# Side-chain replacements in a minibinder against a SWIM-type domain-containing protein

The target is a SWIM-type domain-containing protein from Orbiculariae, and the sequence used may represent a single domain. The site is a largely helical surface near its N terminus, which a 73-residue minibinder engages through helices 1 and 3.

Target sequence: MNFIIEETIAQLVENIRSEYQENENLSEGTLSMLSYLFDFTATQALDLVDHRCVSHIVSPSGRELYKVQRNTSEFHICLKNSNYCTCPSFIFHVLKKEQFMCKHKLAVILSSAMGLCKEVQYSDETVTLMLVGE

Starting binder: NKSILDSPPFDGIKDVVIWFIIILLKNIFKAMGIENPKEEAEKYEEELEKMSDKELFKLLDELFEIAKEIDKQ

Folding the sequences together gives this model.
Amino acid sequence: MNFIIEETIAQLVENIRSEYQENENLSEGTLSMLSYLFDFTATQALDLVDHRCVSHIVSPSGRELYKVQRNTSEFHICLKNSNYCTCPSFIFHVLKKEQFMCKHKLAVILSSAMGLCKEVQYSDETVTLMLVGE
Amino acid sequence: NKSILDSPPFDGIKDVVIWFIIILLKNIFKAMGIENPKEEAEKYEEELEKMSDKELFKLLDELFEIAKEIDKQ
């Protein structure tokens, strides 16, 4: 468990929230840090954020998840409180027992910090079906 | 609408890197049980400002390894 590094990254994310709220952009320094931490994954995630590909989905009972969708034929589901994602990249790294964050989860984190998620409400039944892959 | 990938007209790459290093140091010191970890970490600011970008990123690599070793408990 990488508590120290995770907490430091969480503080960077909170700084991104403030920076974007004030400037509606990210500084070159912030972008450089994201690239250092996440390499090419940062570029891929920011592209998803720019295209508003992230939806925050909430049900009446308060269940929530995130959908990342670039086009109508494919989407991936991410959870709020873990690095879980339905994408092949996440599954591959779980088998290697490595700490991993895919571009979809990073896009969820950044979109949420910047206030750029689409906000969507679905029924409890629909959210449950999305969680089990339906 | 502006692309998030566009940079502002000015910024200090070094300033954000130093800020991140100080936060990482604070969290390392806190995990080590240092009294006043924020104040101890902030004492390094002047030294960090004298370092090149290459030296700063090398220091980050080293601090990440230290953080991983501490977290293995």
């Amino acid at each position: 468990m990488n508590f120290i590094i995770e907490e430091t990254i969480a503080q960077l994310v909170e700084n991104i929230r403030s920076e974007y709220q004030e400037n509606e952009n990210l500084s070159e320094g912030t972008l450089s840090m994201l690239s250092y931490l996440f390499d090419f994954t940062a570029t891929q995630a920011l592209d998803l954020v720019d295209h508003r590909c992230v939806s925050h989905i909430v049900s009446p009972s308060g269940r929530e998840l995130y959908k990342v969708q670039r086009n109508t034929s494919e989407f991936h589901i991410c959870l709020k409180n873990s690095n879980y994602c339905t994408c092949p990249s996440f599954i591959f790294h779980v088998l290697k027992k490595e700490q991993f964050m895919c571009k979809h989860k990073l896009a969820v984190i950044l979109s949420s910090a910047m206030g750029l998620c689409k906000e969507v409400q679905y029924s409890d039944e629909t959210v449950t079906l999305m969680l089990v892959g339906e | 609408n502006k692309s998030i990938l566009d940079s502002p007209p000015f910024d200090g790459i070094k300033d954000v890197v130093i800020w991140f290093i100080i936060i990482l140091l604070k969290n390392i010191f806190k995990a080590m049980g240092i009294e006043n970890p924020k104040e101890e970490a902030e004492k390094y600011e002047e030294e960090l400002e004298k370092m090149s970008d290459k030296e700063l990123f090398k220091l980050l690599d080293e601090l990440f390894e230290i953080a991983k070793e501490i977290d293995k408990q």

All structures and outcomes here are computed, and no affinity is measured. Target residues are always identified as such, and all others belong to the binder.

Initially, helix 1 lies along target T8, Q11, L12, N15, G29 and M33, while helix 3 runs from target Y36 and L37 to target M1 through I5. Each trial modifies, and is compared with, the reference: the most favorable design up to that point. Replacements carry forward only when a variant becomes the reference.

## Trial 1

For the S7->K/P8->F/D11->M variant, predicted affinity relative to the reference stays level. All three positions lie in the N-terminal loop, which initially offers little contact. K7 hydrogen-bonds to the backbone of target E24, and M11 rests against target S27 and forms a backbone hydrogen bond with target G29. These additions bring no evident advantage, perhaps because ordering a loop has its own cost.

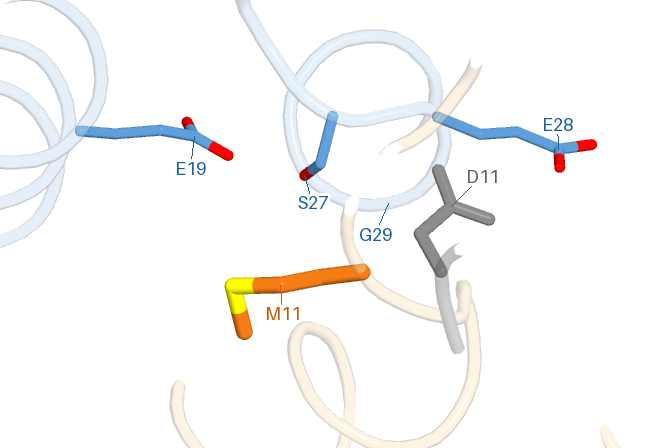
D11->M beside target E19, S27, E28 and G29, with the old side chain gray, the new one orange and target residues blue. The close-ups each come from a single predicted structure, whose polar contacts are dashed; the text counts only contacts that most of the models share.

## Trial 2

The binder is changed by P8->A/W19->F/D71->S. What follows for predicted binding is severe impairment. F19 retains the contacts of tryptophan with target L12 and N15, and A8 only grazes the surface. The clearest loss is in helix 3: D71 hydrogen-bonds to the backbone of target F3 and I4, whereas S71 reaches only target N2. A carboxylate suits the exposed backbone amides at the start of a helix, so its removal is a plausible cause.

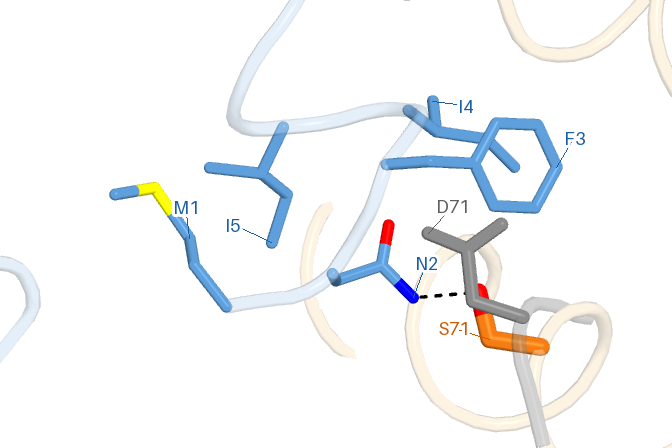
D71->S with target M1 through I5.

## Trial 3

A change is made to the binder: I4->V/S7->F/K68->D. The outcome for predicted binding is a decline. Loop positions 4 and 7 make no persistent contact before or after. In helix 3, K68 lies against target I5, while D68 instead hydrogen-bonds to target N2. The long aliphatic stem of lysine may cover that isoleucine in a way aspartate cannot.

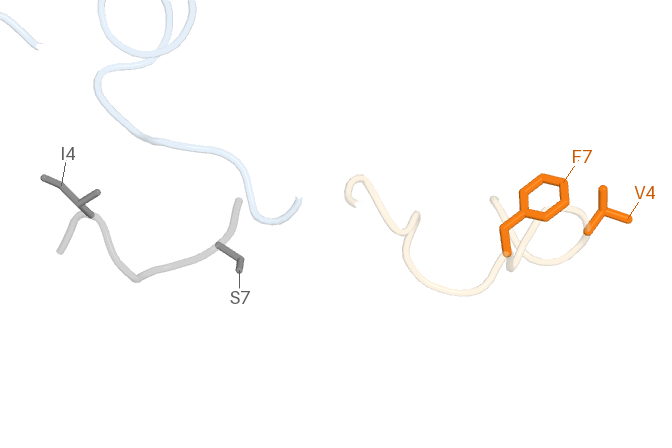
I4->V and S7->F, with the old binder overlaid on the new pose and no target residue near enough to draw.

## Trial 4

For the I4->F/A67->Y variant, predicted affinity falls sharply. No reliable complex is obtained, so the new contacts are unknown. In the reference, A67 of helix 3 sits against target I4 and I5, where tyrosine may simply not fit. A contribution from the loop phenylalanine cannot be excluded.

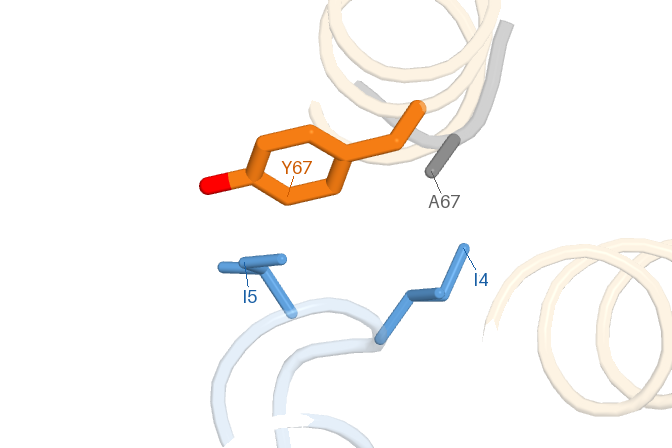
A67->Y with target I4 and I5.

## Trial 5

The binder is changed by I13->V/D61->S, with no net effect on predicted binding. In helix 1, valine preserves the contacts of isoleucine with target E28 and G29. In helix 3, S61 keeps a backbone hydrogen bond with target Y36 but lacks the additional bond made by D61, which therefore appears dispensable here.

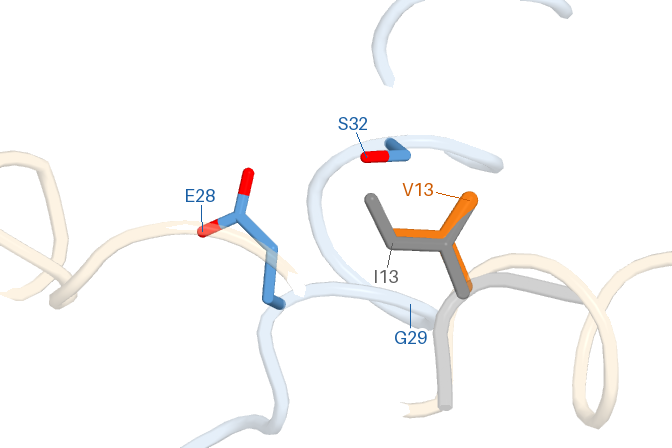
I13->V with target E28, G29 and S32.

## Trial 6

A change is made to the binder: I13->V/I23->A/D53->V. The outcome for predicted binding is an improvement, and this variant becomes the reference. V13 now reaches target S32 as well as target E28 and G29. A23 only brushes target T8 and Q11, which I23 contacts firmly, while W19 gains target Q11 and F10 gains target S27. Position 53 in helix 3 remains off the interface.

A smaller residue at 23 may let helix 1 settle more closely. No replacement is isolated, however, and I13->V also appears in the neutral variant of trial 5.

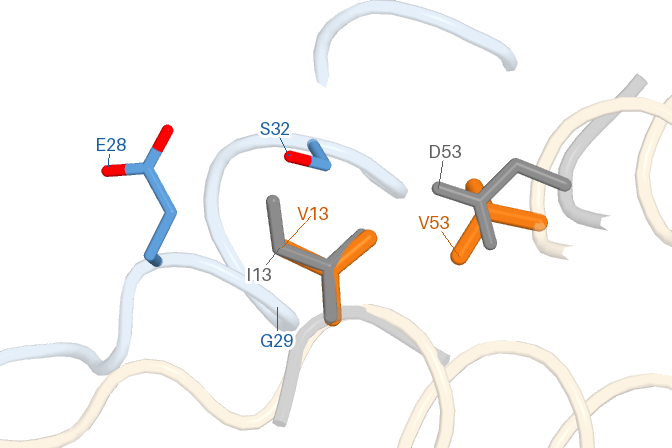
I13->V and D53->V, with target E28, G29 and S32.

## Trial 7

For the K2->E/A23->F variant, predicted affinity falls. E2 loses the faint contact of lysine with target N25. F23 restores packing against target T8 and Q11, but F20 loses target L12 and N27 loses target E7, and the loop contacts rearrange. Bulk at 23 seems to gain local contact at the expense of its neighbors in helix 1, consistent with trial 6.

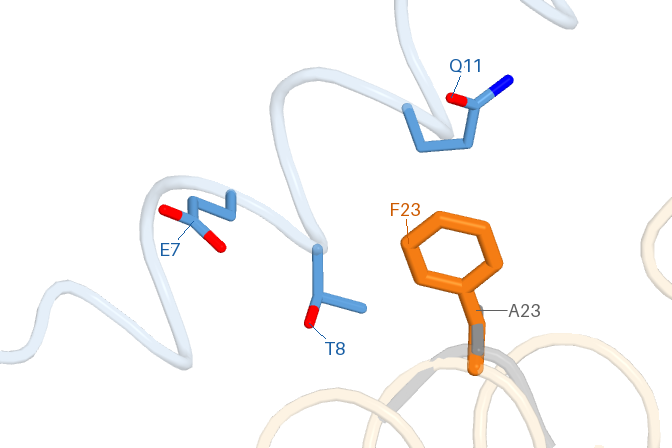
A23->F with target E7, T8 and Q11.

## Trial 8

The binder is changed by L24->M/L60->K. What follows is a large impairment of predicted binding. L24 in helix 1 rests on target T8, which M24 only skims. L60 in helix 3 contacts target M33 and Y36, and K60 keeps only the tyrosine. V17 also loses target M33, and F64 loses target Y36. A charge in this hydrophobic patch is probably unfavorable, although the methionine may share responsibility.

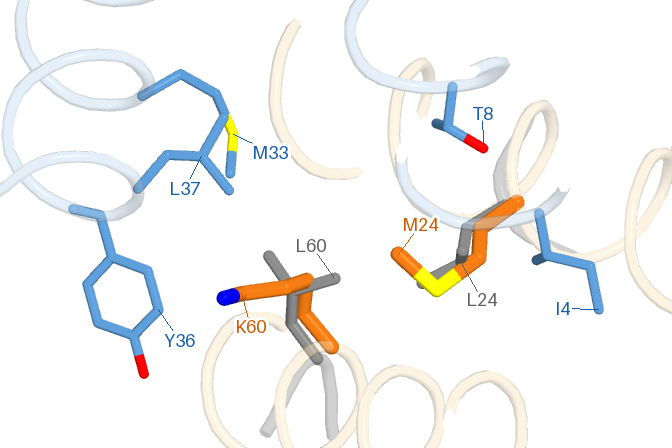
L60->K and L24->M with target I4, T8, M33, Y36 and L37.

## Trial 9

A change is made to the binder: N27->F/D71->Y. The outcome for predicted binding is a steep decline, and the complex cannot be modelled with confidence. In the reference, N27 of helix 1 hydrogen-bonds to target T8, and D71 to the backbone of target F3. Large aromatics are unlikely to reproduce either bond, and both may crowd the interface.

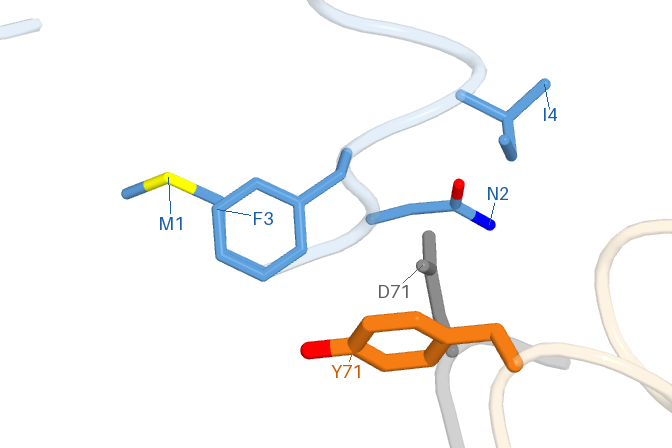
D71->Y with target M1 through I4.

## Trial 10

For the P9->F/K26->R/L60->I variant, predicted affinity is essentially unchanged. Unlike proline, F9 engages target E19, N23 and N25 through S27, with backbone hydrogen bonds to target L26 and E28. R26 loses a marginal contact with target Q11. I60 retains both target M33 and Y36, suggesting that another branched aliphatic residue serves there.

Meanwhile, F64 loses target Y36 and D71 loses its bond to target F3. The loop's gains may offset these losses.

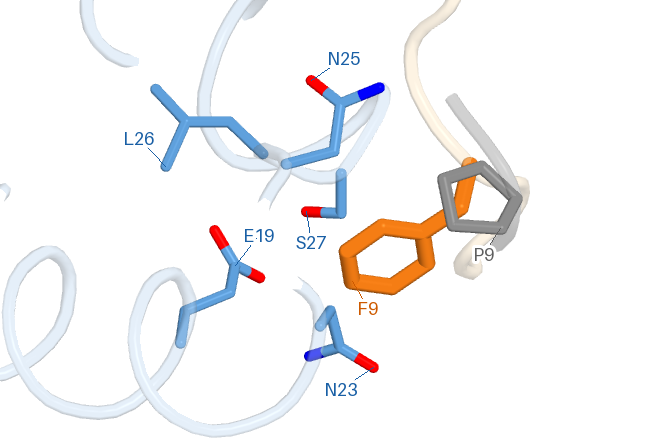
P9->F with target E19, N23, N25, L26 and S27.

## Trial 11

The binder is changed by I4->Q/L5->Q/V17->M, and predicted binding shows no net effect. In the current reference, I4 sits among target L26, V49, D50 and M114, and L5 meets target L46. Neither glutamine maintains these contacts. In helix 1, M17 touches target M33 more lightly than valine does, while V16 gains that contact. The hydrophobic contacts of the N-terminal loop thus appear to contribute little.

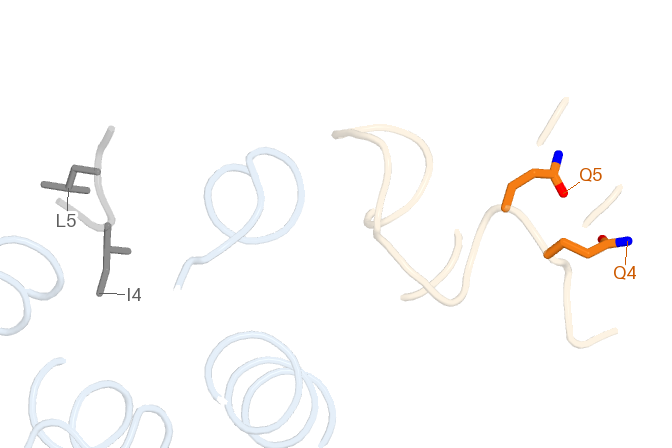
I4->Q and L5->Q, with the old binder overlaid on the new pose and no target residue near enough to draw.

## Trial 12

A change is made to the binder: I4->Y/L24->K. The outcome for predicted binding is a large decline, with no dependable placement on the target. Because trial 11 tolerates losing the I4 contacts, a likely cause is the charge introduced at 24, where leucine lies against target T8. However, both variants with an aromatic at 4 fare poorly, so tyrosine may also interfere.

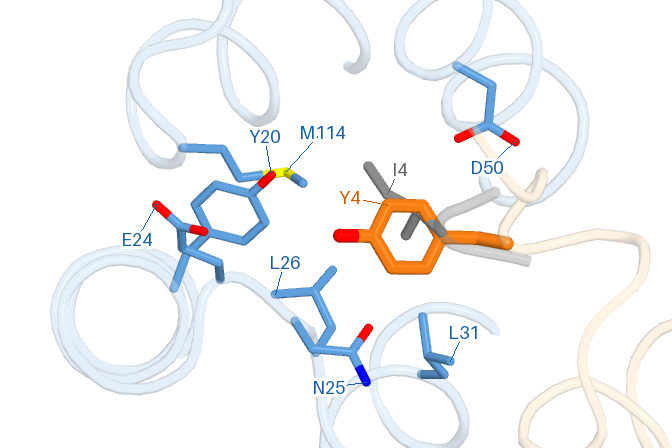
I4->Y with target Y20, E24, N25, L26, L31, D50 and M114.

## Trial 13

For the S3->H/G12->Q/W19->Q variant, predicted affinity falls substantially. H3 lacks the hydrogen bond of serine to target D50, and position 12 stays peripheral. W19 spans target Q11, L12 and N15, whereas Q19 makes no lasting contact. Loss of the broad indole surface is the likeliest explanation. The other variant lacking W19, in trial 2, also fares poorly, though neither isolates this position.

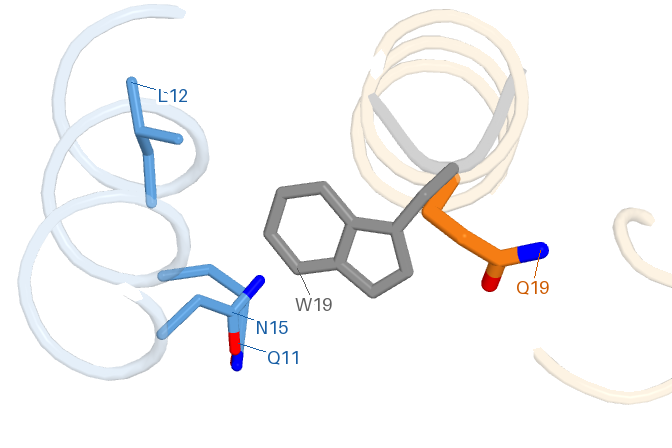
W19->Q with target Q11, L12 and N15.

## Trial 14

The binder is changed by P9->G/F57->L/D71->G. What follows for predicted binding is marked impairment. G9 merely brushes target E28, and L57 in helix 3 keeps the contact with target Y36, albeit without an aromatic ring. G71 loses both the hydrogen bond to target F3 and the contact with target I4. This again points to D71, although glycine may also destabilize the helix.

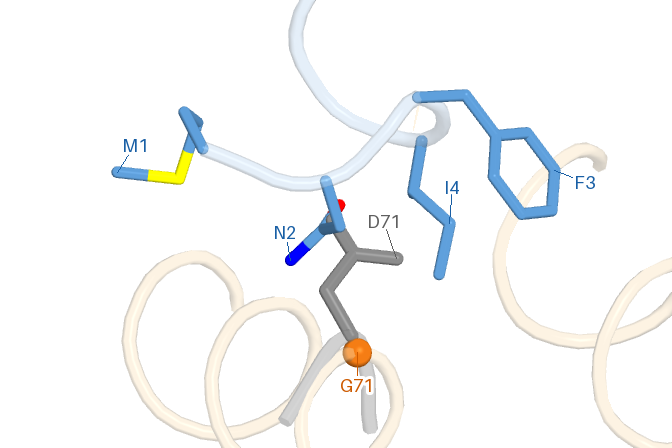
D71->G with target M1 through I4.

## Trial 15

A change is made to the binder: D11->G/F64->M. The outcome for predicted binding is an improvement, and the variant becomes the reference. G11, like the aspartate before it, only skims the target near its E28. In helix 3, M64 keeps target I5 and Y36 but gives up target L37. The contacts do not explain the gain. Flexible methionine may fit more easily than a rigid ring, or removing D11 may relieve repulsion from target E28.

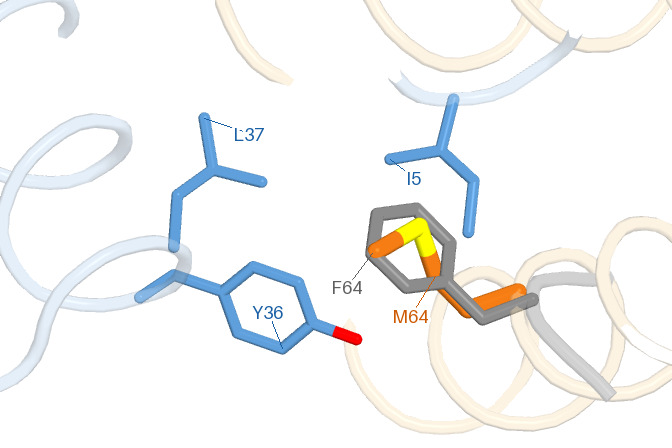
F64->M with target I5, Y36 and L37.

## Trial 16

For the V16->N/L24->G/L60->F variant, predicted affinity drops sharply, and no trustworthy pose emerges. In the reference, V16 meets target G29 and M33, L24 meets target T8, and L60 meets target M33 and Y36. The variant adds polarity, removes a side chain and adds bulk at these respective sites, any of which could disrupt the hydrophobic center.

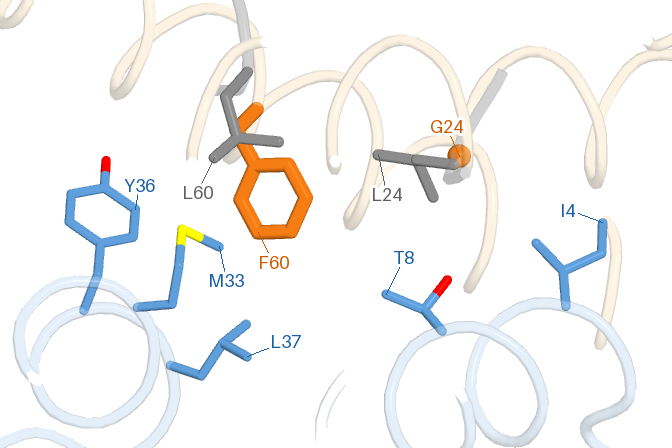
L60->F and L24->G with target I4, T8, M33, Y36 and L37.

## Trial 17

The binder is changed by I4->P/S7->R/F10->S. There is no net effect on predicted binding. None of the new loop residues contacts the target consistently. The I4 contacts disappear, as do those of S3 with target D50, L5 with target L46 and N27 with target Q11, while G11 gains a backbone hydrogen bond to target S27. As in trial 11, anchoring the N terminus appears optional.

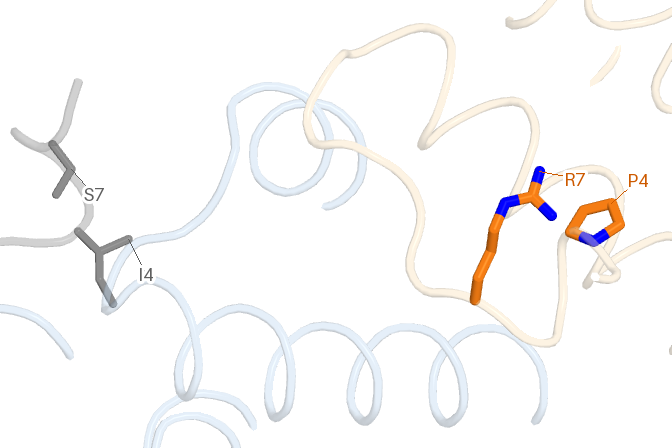
I4->P and S7->R, with the old binder overlaid on the new pose and no target residue near enough to draw.

## Trial 18

A change is made to the binder: F20->M/A67->M/K68->I. The outcome for predicted binding is a pronounced decline. F20 in helix 1 bridges target T8, L12, M33 and L37, and M20 fails to reach target L12, a contact also lost in trial 7. M67 still meets target I4 and I5, but I68 hardly reaches target I5. The loop also releases target D50. Incomplete filling at 20 and crowding at 67 are both plausible causes.

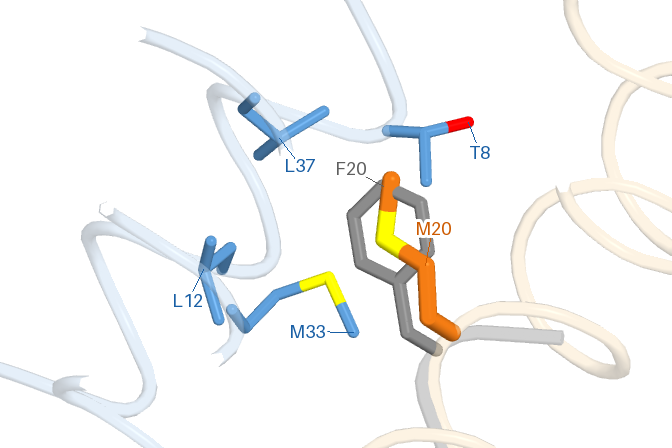
F20->M with target T8, L12, M33 and L37.

## Final design and requirements of the site

The best design overall is the variant from trial 15. It carries D11->G/I13->V/I23->A/D53->V/F64->M, has a confidently modelled interface and is predicted to bind better than the starting binder.

Final binder: NKSILDSPPFGGVKDVVIWFIIALLKNIFKAMGIENPKEEAEKYEEELEKMSVKELFKLLDELMEIAKEIDKQ

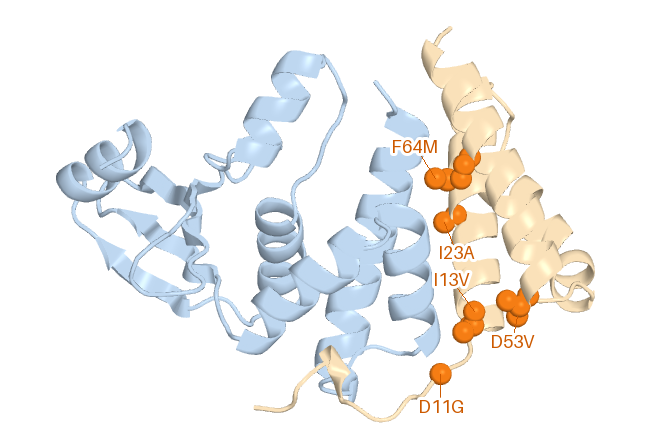
The final complex, with the target pale blue, the binder pale orange and side chains that differ from the start as orange spheres.

Because every trial combines replacements, preferences at single positions remain inferences. In helix 1, the predictions favor large aromatics at W19 and F20, covering target L12 and its neighbors, with leucine at 24 and a hydrogen-bonding asparagine at 27 against target T8. They also favor valine at 13 and a small residue at 23.

In helix 3, they favor leucine or isoleucine at 60 against target M33 and Y36, and methionine is accommodated at 64. Near the target's N terminus, the preferred set is a compact A67, a long K68 over target I5, and D71 accepting hydrogen bonds from the target backbone.

The predictions disfavor charge at 24 or 60, bulk at 23 or 67, removal of D71, and possibly aromatics at 4. The N-terminal loop otherwise tolerates considerable change, and adding contacts there yields no predicted benefit in these trials. The fit of the two helices appears to matter most.